# Mutating a minibinder against a phospholipid transfer protein

The target is a phosphatidylglycerol/phosphatidylinositol transfer protein from Eurotiales.

Target sequence: MYKTILSLGLIASTTLAQSVSIGLPTAGAQLYTSTNATFQIQRPDSLTGSEEIAVVIGINKCGSGATCSSPEESMGTVLYNGPFDPQFHETYLPPYQNFTLEIPEGVAAENGIVTVAHFSLVGASTYPLVEYHNQTVTIAESD

Starting binder sequence: SIIIYYLRKIIQYLIDRIEYLRREVREKLANGFTEESEEVQKLMTKIEKNLKISKILKIILHMLQ

Every structure and binding change here is a computational prediction rather than a measurement.

## Trial 1: E35I/M44H

The binder's loop residue E35 rests against target Y92 and hydrogen-bonds to it, while M44 on helix 2 grazes target T91. Does predicted binding drop with E35I/M44H?

No, it holds about steady, so the starting design remains the baseline. I35 still touches Y92, and H44 meets that ring and hydrogen-bonds to T91. The binder shifts, gaining contacts elsewhere but losing the hydrogen bonds from its R26 and K58, as well as E35's. The gains and losses may cancel.

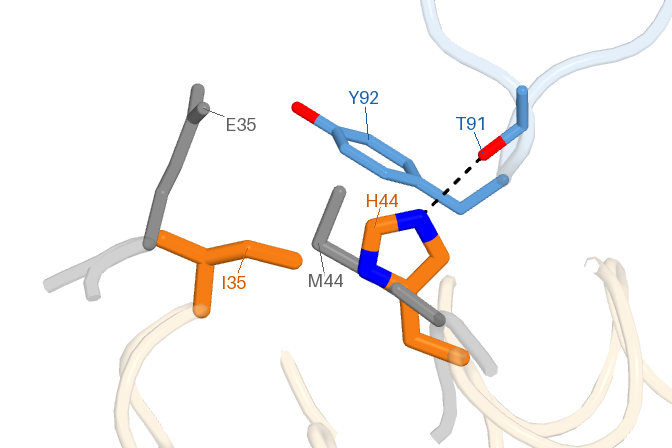
E35I/M44H beside target T91 and Y92, with old side chains in gray, new ones in orange and target residues in blue. The close-ups each come from a single predicted structure, whose polar contacts are dashed; the text counts only contacts that most of the models share.

## Trial 2: E27F/L29R

On the binder's helix 1, E27 has no consistent partner and L29 lies against target Y92. Is E27F/L29R likely to reinforce the interaction?

No, it is predicted to undermine it, and the variant cannot be placed reliably on the target. Charged arginine may be a poor substitute for leucine beside the ring, though F27 could also contribute.

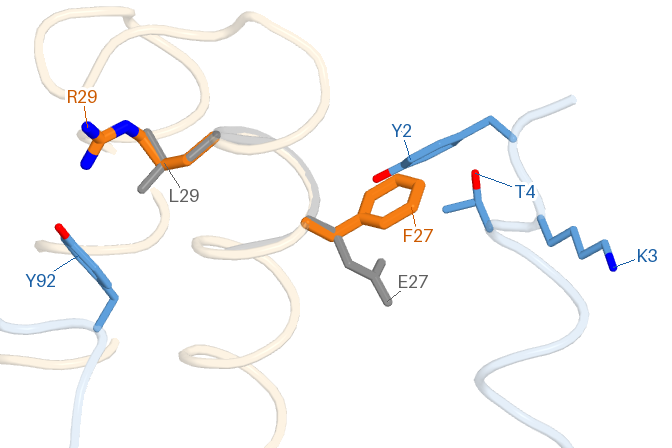
E27F/L29R overlaid on the baseline pose, with target Y2, K3, T4 and Y92.

## Trial 3: R22M/V25A

R22 on helix 1 hydrogen-bonds to the backbone of target T91 and L93 and presses against Y92 and L93. Binder V25 also touches Y92. Is R22M/V25A worth synthesizing for tighter binding?

Yes, it is predicted to bind better and becomes the baseline. M22 gives up the hydrogen bonds but keeps the packing, and A25 only brushes Y92. The pose shifts, and binder K58 gains a salt bridge to target D45. Flexible, nonpolar methionine may suit the tyrosine and leucine surface, or the smaller alanine may let the helix settle differently.

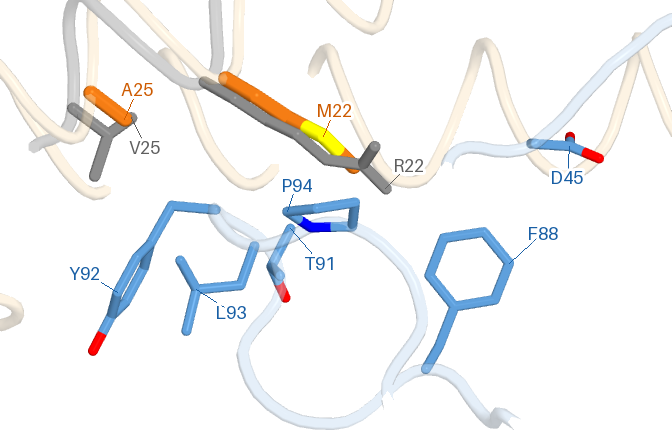
R22M/V25A with target D45, F88 and T91 through P94.

## Trial 4: E19L/L29I

Binder E19 lightly touches target P44 and D45, and L29 still leans on target Y92. What does E19L/L29I do to affinity?

It lowers predicted affinity sharply, leaving no dependable pose. Isoleucine is as greasy as leucine but branches nearer the backbone, so shape may matter at position 29. Losing the glutamate could matter too.

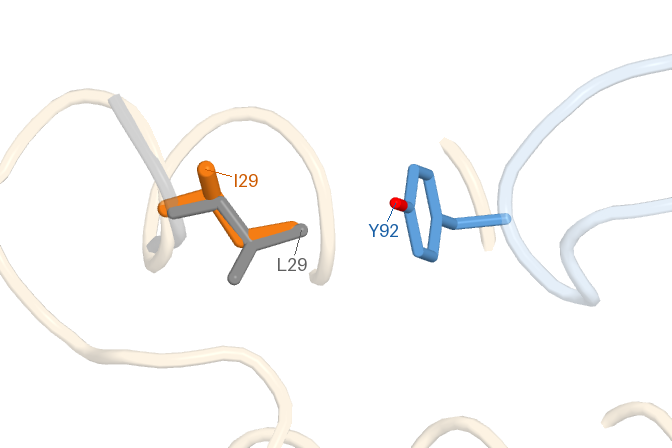
L29I overlaid on the baseline pose beside target Y92.

## Trial 5: I15Q/I47H

I15 on helix 1 sits against target S46 and L47, and I47 on helix 2 against target T91. Does modelled binding fall with I15Q/I47H?

Yes, it falls. The binder adopts a different pose, where Q15 has no lasting contact and H47 touches target S125 and hydrogen-bonds to T126. Making two hydrophobic contacts polar probably removes support for the original arrangement.

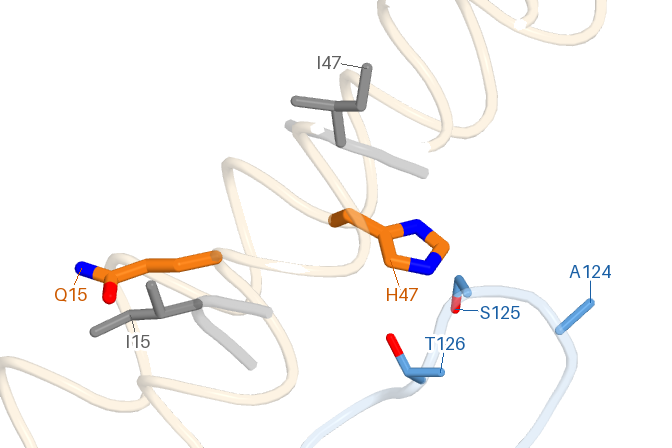
I15Q/I47H with target A124, S125 and T126, the old binder overlaid on the new pose.

## Trial 6: I15M/K58L

Binder I15 covers target S46 and L47, while K58 on helix 2 pairs with target D45 and hydrogen-bonds to the S46 backbone. Should I15M/K58L strengthen the interaction?

No, it is expected to weaken it greatly, and no clear binding arrangement emerges. Leucine can make neither of lysine's polar interactions, a plausible cause, although methionine may also fit poorly.

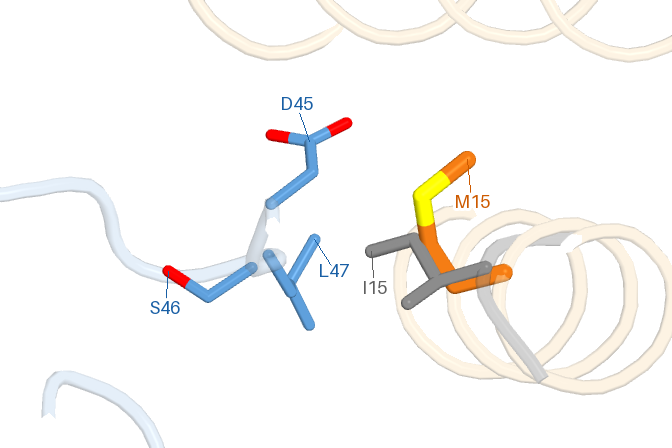
I15M overlaid on the baseline pose near target D45, S46 and L47.

## Trial 7: M44K/L51M

On helix 2, M44 now rests on target T91, and L51 on target F88. Is M44K/L51M worth making for a tighter grip?

No, it is predicted to bind worse. Both new side chains keep the same partners, so the contacts do not explain the loss.

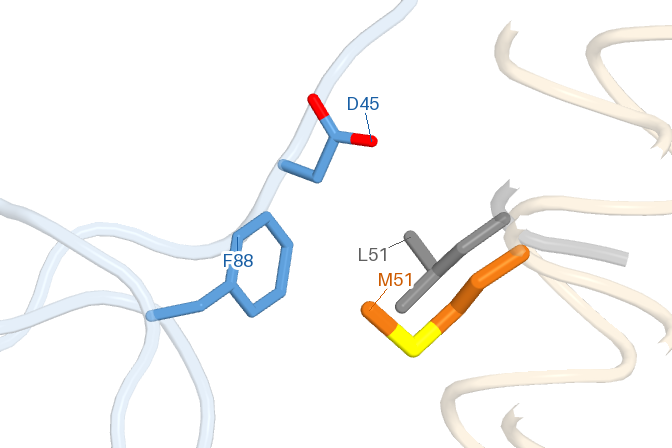
L51M beside target D45 and F88.

## Trial 8: Q12R/E19N

Along helix 1, Q12 skims target L47, and E19 skims target P44 and D45. How does Q12R/E19N affect affinity?

Computed affinity falls steeply. Neither new residue holds a contact, although binder K58 gains one with target L47. The lost contacts are faint and do not readily account for so large a change.

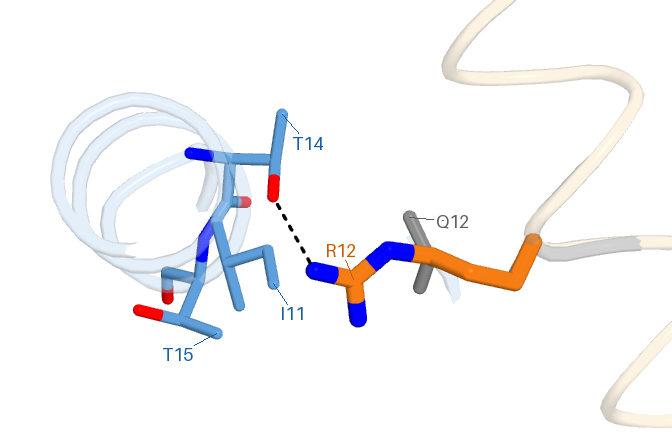
Q12R with target I11, T14 and T15, the old binder overlaid on the new pose.

## Trial 9: E48K/L51Y

E48 on helix 2 just reaches target T91, a turn away from where L51 meets target F88. Does predicted binding drop with E48K/L51Y?

Yes, by a wide margin, and the binder's placement becomes uncertain. A rigid tyrosine ring may be hard to accommodate beside F88, and the charge reversal at position 48 may carry its own cost.

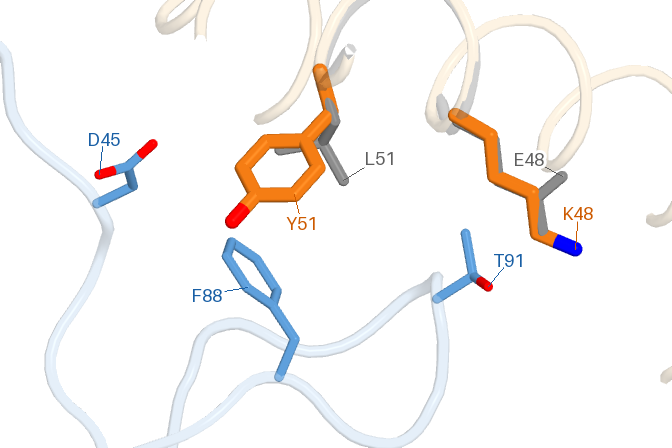
E48K/L51Y overlaid on the baseline pose, with target D45, F88 and T91.

## Trial 10: M44T/K58H

Binder M44 contacts target T91, and K58 engages target D45 and the S46 backbone. Is M44T/K58H likely to reinforce binding?

No, modelled binding weakens. T44 keeps the T91 contact, H58 hydrogen-bonds to the backbone of target S46 and L47, and binder R26 gains contact with target L93. The salt bridge disappears, as expected for a shorter, mostly neutral histidine, which may explain part of the decline.

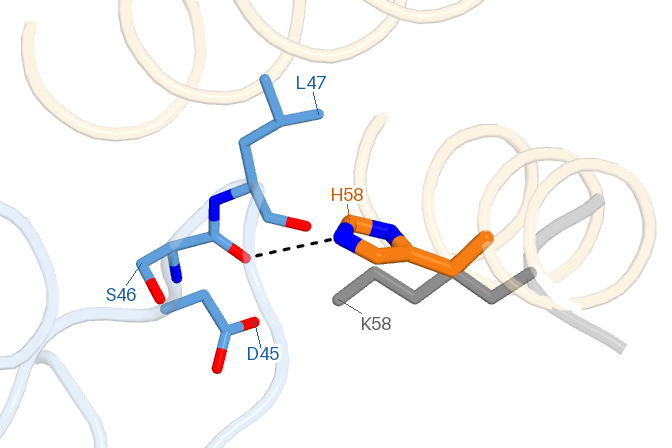
K58H beside target D45, S46 and L47.

## Trial 11: E48T/L51F

Binder E48 sits at the edge of target T91, and L51 lies against target F88. Does E48T/L51F merit synthesis as a tighter binder?

No, it is expected to bind far worse, and it has no trustworthy pose. Phenylalanine echoes the tyrosine result, suggesting that an aromatic neighbor does not guarantee a good home for another ring. Both variants also remove E48, however.

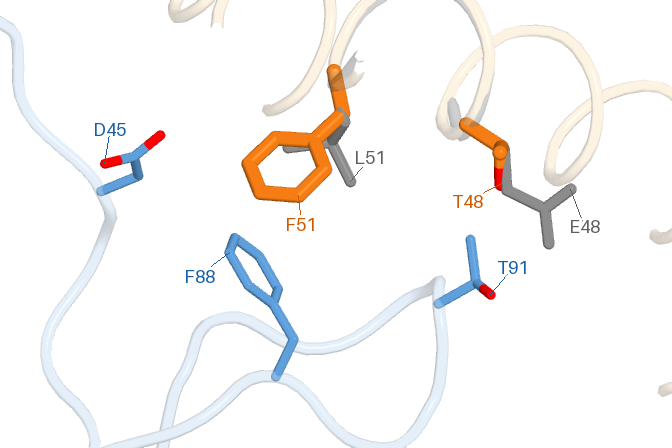
E48T/L51F overlaid on the baseline pose, with target D45, F88 and T91.

## Trial 12: M22W/E35M

Binder M22 lies across target Y92 and L93, and E35 hydrogen-bonds to Y92. What does M22W/E35M do to affinity?

It greatly lowers predicted affinity, with no convincing pose. Replacing E35 is tolerated in trial 1, albeit in a different setting, so suspicion leans toward tryptophan's bulk.

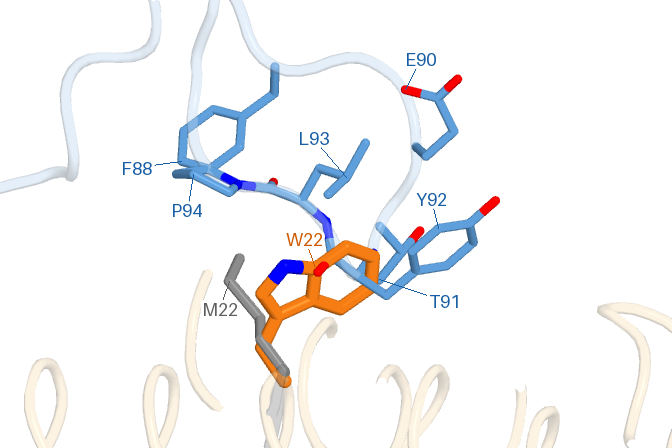
M22W overlaid on the baseline pose, with target F88 and E90 through P94.

## Trial 13: I47T/E48S

Binder I47 presses on target T91, which its neighbor E48 only brushes. Does modelled binding decline with I47T/E48S?

Yes, it declines steeply, and the pose is left unresolved. Two small polar residues may cover T91 poorly, and both are relatively weak helix formers.

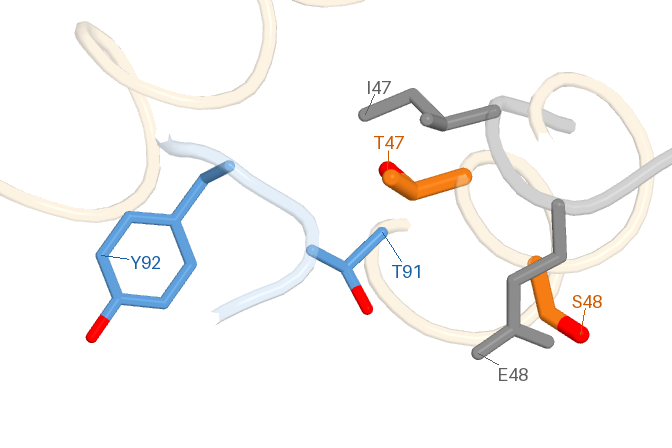
I47T/E48S overlaid on the baseline pose beside target T91 and Y92.

## Trial 14: I11K/L61V

I11 on helix 1 nestles against target L47, while L61 on helix 2 grazes it. Is I11K/L61V likely to strengthen the interaction?

No, it is predicted to undermine it severely, and no reliable complex emerges. Placing a charge against the target's leucine is a plausible cause, though the shorter valine may also loosen the packing.

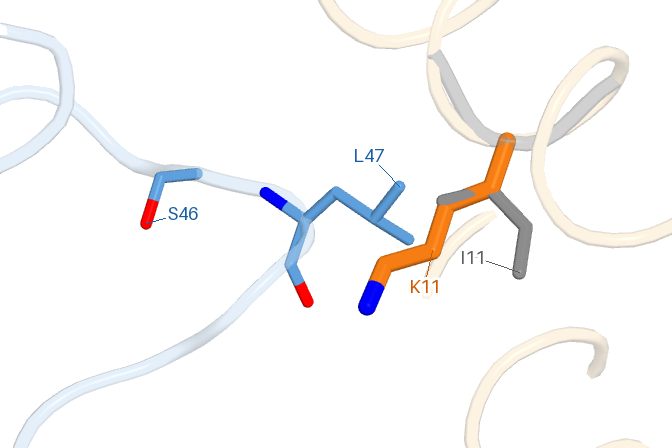
I11K overlaid on the baseline pose beside target S46 and L47.

## Trial 15: K9F/L51R

K9 on helix 1 has no regular contact with the target, and L51 on helix 2 touches target F88. Is K9F/L51R worth synthesizing for tighter binding?

Yes, it is predicted to bind far better and becomes the baseline. R51 keeps the F88 contact and adds hydrogen bonds to the backbone of target T91 and L93. Arginine seems to do two jobs, packing like leucine while its tip donates hydrogen bonds to backbone carbonyls. F9 finds no consistent partner, which points toward R51, but neither mutation is tested alone.

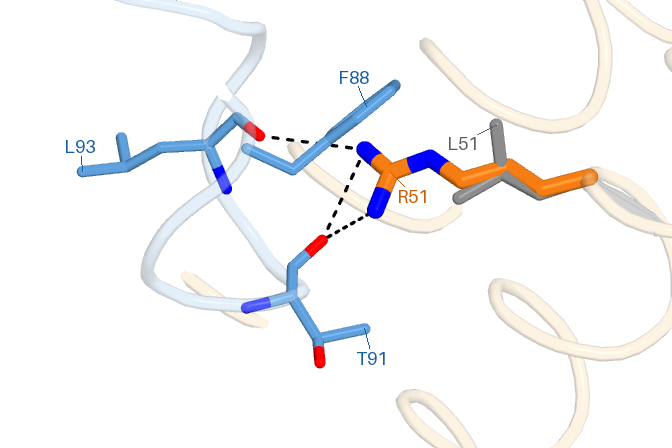
L51R with target F88, T91 and L93, the old binder overlaid on the new pose.

## Trial 16: E19L/R51V

Binder E19 now grazes only target P44, while R51 engages target F88, T91 and L93. How does E19L/R51V change affinity?

Predicted affinity plunges, and the binder has no settled placement. Valine lacks arginine's reach and side-chain hydrogen bonds. Yet E19L also appears in trial 4's large loss, so it may share the blame.

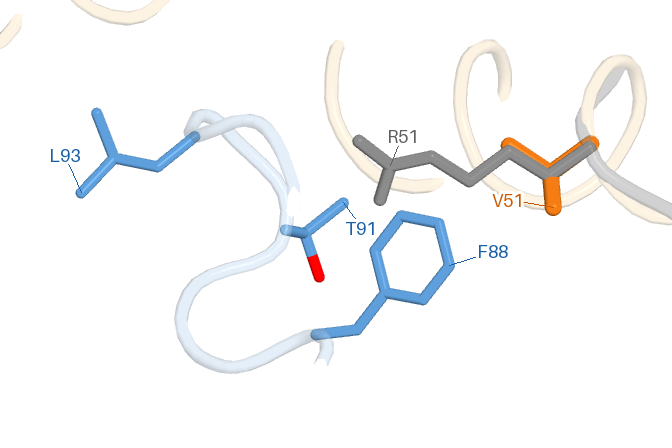
R51V overlaid on the baseline pose, with target F88, T91 and L93.

## Trial 17: M44Y/I47N

Binder M44 now touches target T91 and Y92, and I47 adjoins T91. Does computed binding drop with M44Y/I47N?

Yes, it drops heavily, with no well-defined pose. Every polar replacement for binder I47 accompanies a loss, suggesting a need for hydrophobic contact there, though tyrosine could also crowd position 44.

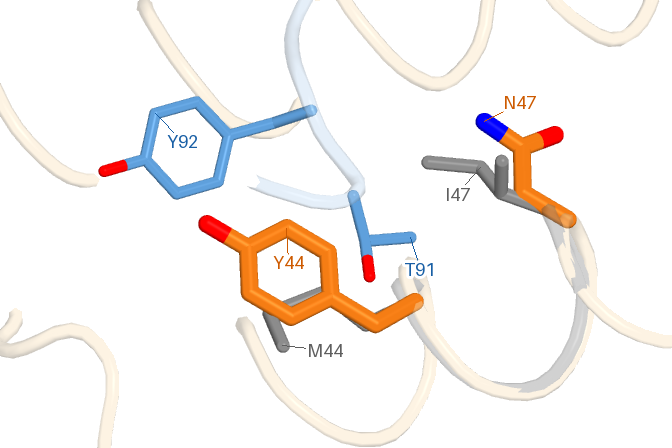
M44Y/I47N overlaid on the baseline pose beside target T91 and Y92.

## Trial 18: R8F/I11M

R8 and I11, a turn apart on helix 1, both rest on target L47. Should R8F/I11M reinforce the interaction?

No, it is expected to weaken it. F8 and M11 both still touch that leucine, so the contacts offer no clear reason.

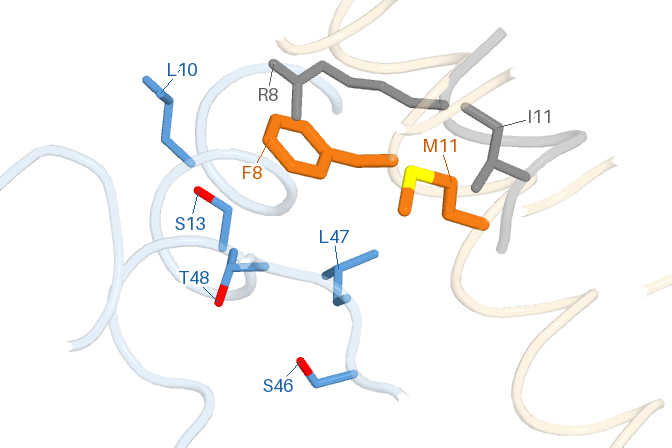
R8F/I11M with target L10, S13, S46, L47 and T48.

## Trial 19: M22F/L29A

Binder M22 now spans target Y92, L93 and P94, and L29 flanks Y92. Is M22F/L29A worth making to tighten binding?

No, its predicted binding is much worse, and its position on the target is unclear. Like tryptophan, phenylalanine may be too bulky or rigid at position 22, while alanine offers Y92 far less surface than leucine does.

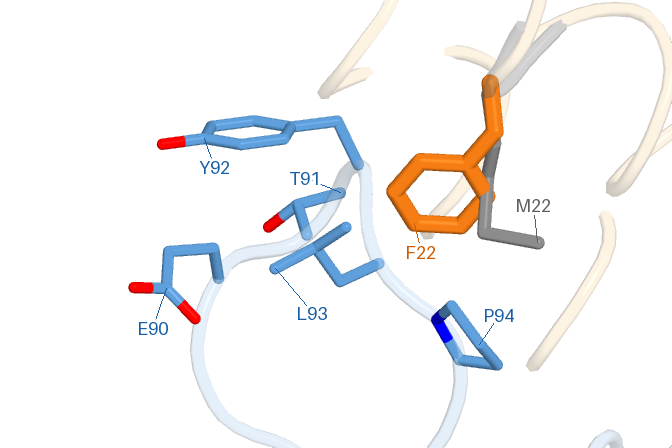
M22F overlaid on the baseline pose, with target E90 through P94.

## The final design

The best design carries K9F/R22M/V25A/L51R, from trials 3 and 15. It is predicted to bind far better than the start, and its interface is modelled with confidence.

Final sequence: SIIIYYLRFIIQYLIDRIEYLMREAREKLANGFTEESEEVQKLMTKIEKNRKISKILKIILHMLQ

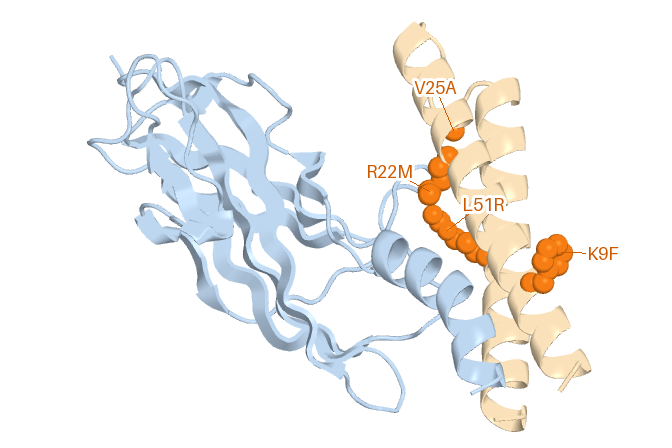
The final complex, with the target in pale blue, the binder in pale orange and the mutated side chains as orange spheres.

## What this target wants

The predictions favor a binder that holds two target loops, although paired mutations make each single-position preference an inference.

At the target loop from F88 to P94, they favor arginine at binder position 51, combining packing with backbone hydrogen bonds, and flexible methionine at 22 alongside a small alanine at 25. Binder L29, M44 and I47 supply nonpolar surface around target T91 and Y92, while binder R26, E35 and E48 add hydrogen bonds.

At the target loop from P44 to L47, they favor isoleucines at binder positions 11 and 15, with R8 also lying against the target's leucine. Lysine is preferred at 58, where it hydrogen-bonds to the target's S46 backbone, though its salt bridge is absent from the final model.

The predictions argue against aromatic rings at binder positions 22 and 51, polar replacements for the isoleucines at 11, 15 and 47, and replacing L29. They also favor keeping binder E19 and E48, since every variant that changes either fares far worse despite their light contacts at the time. Even swaps between hydrophobic residues accompany predicted losses, so side-chain shape appears to matter along with greasiness.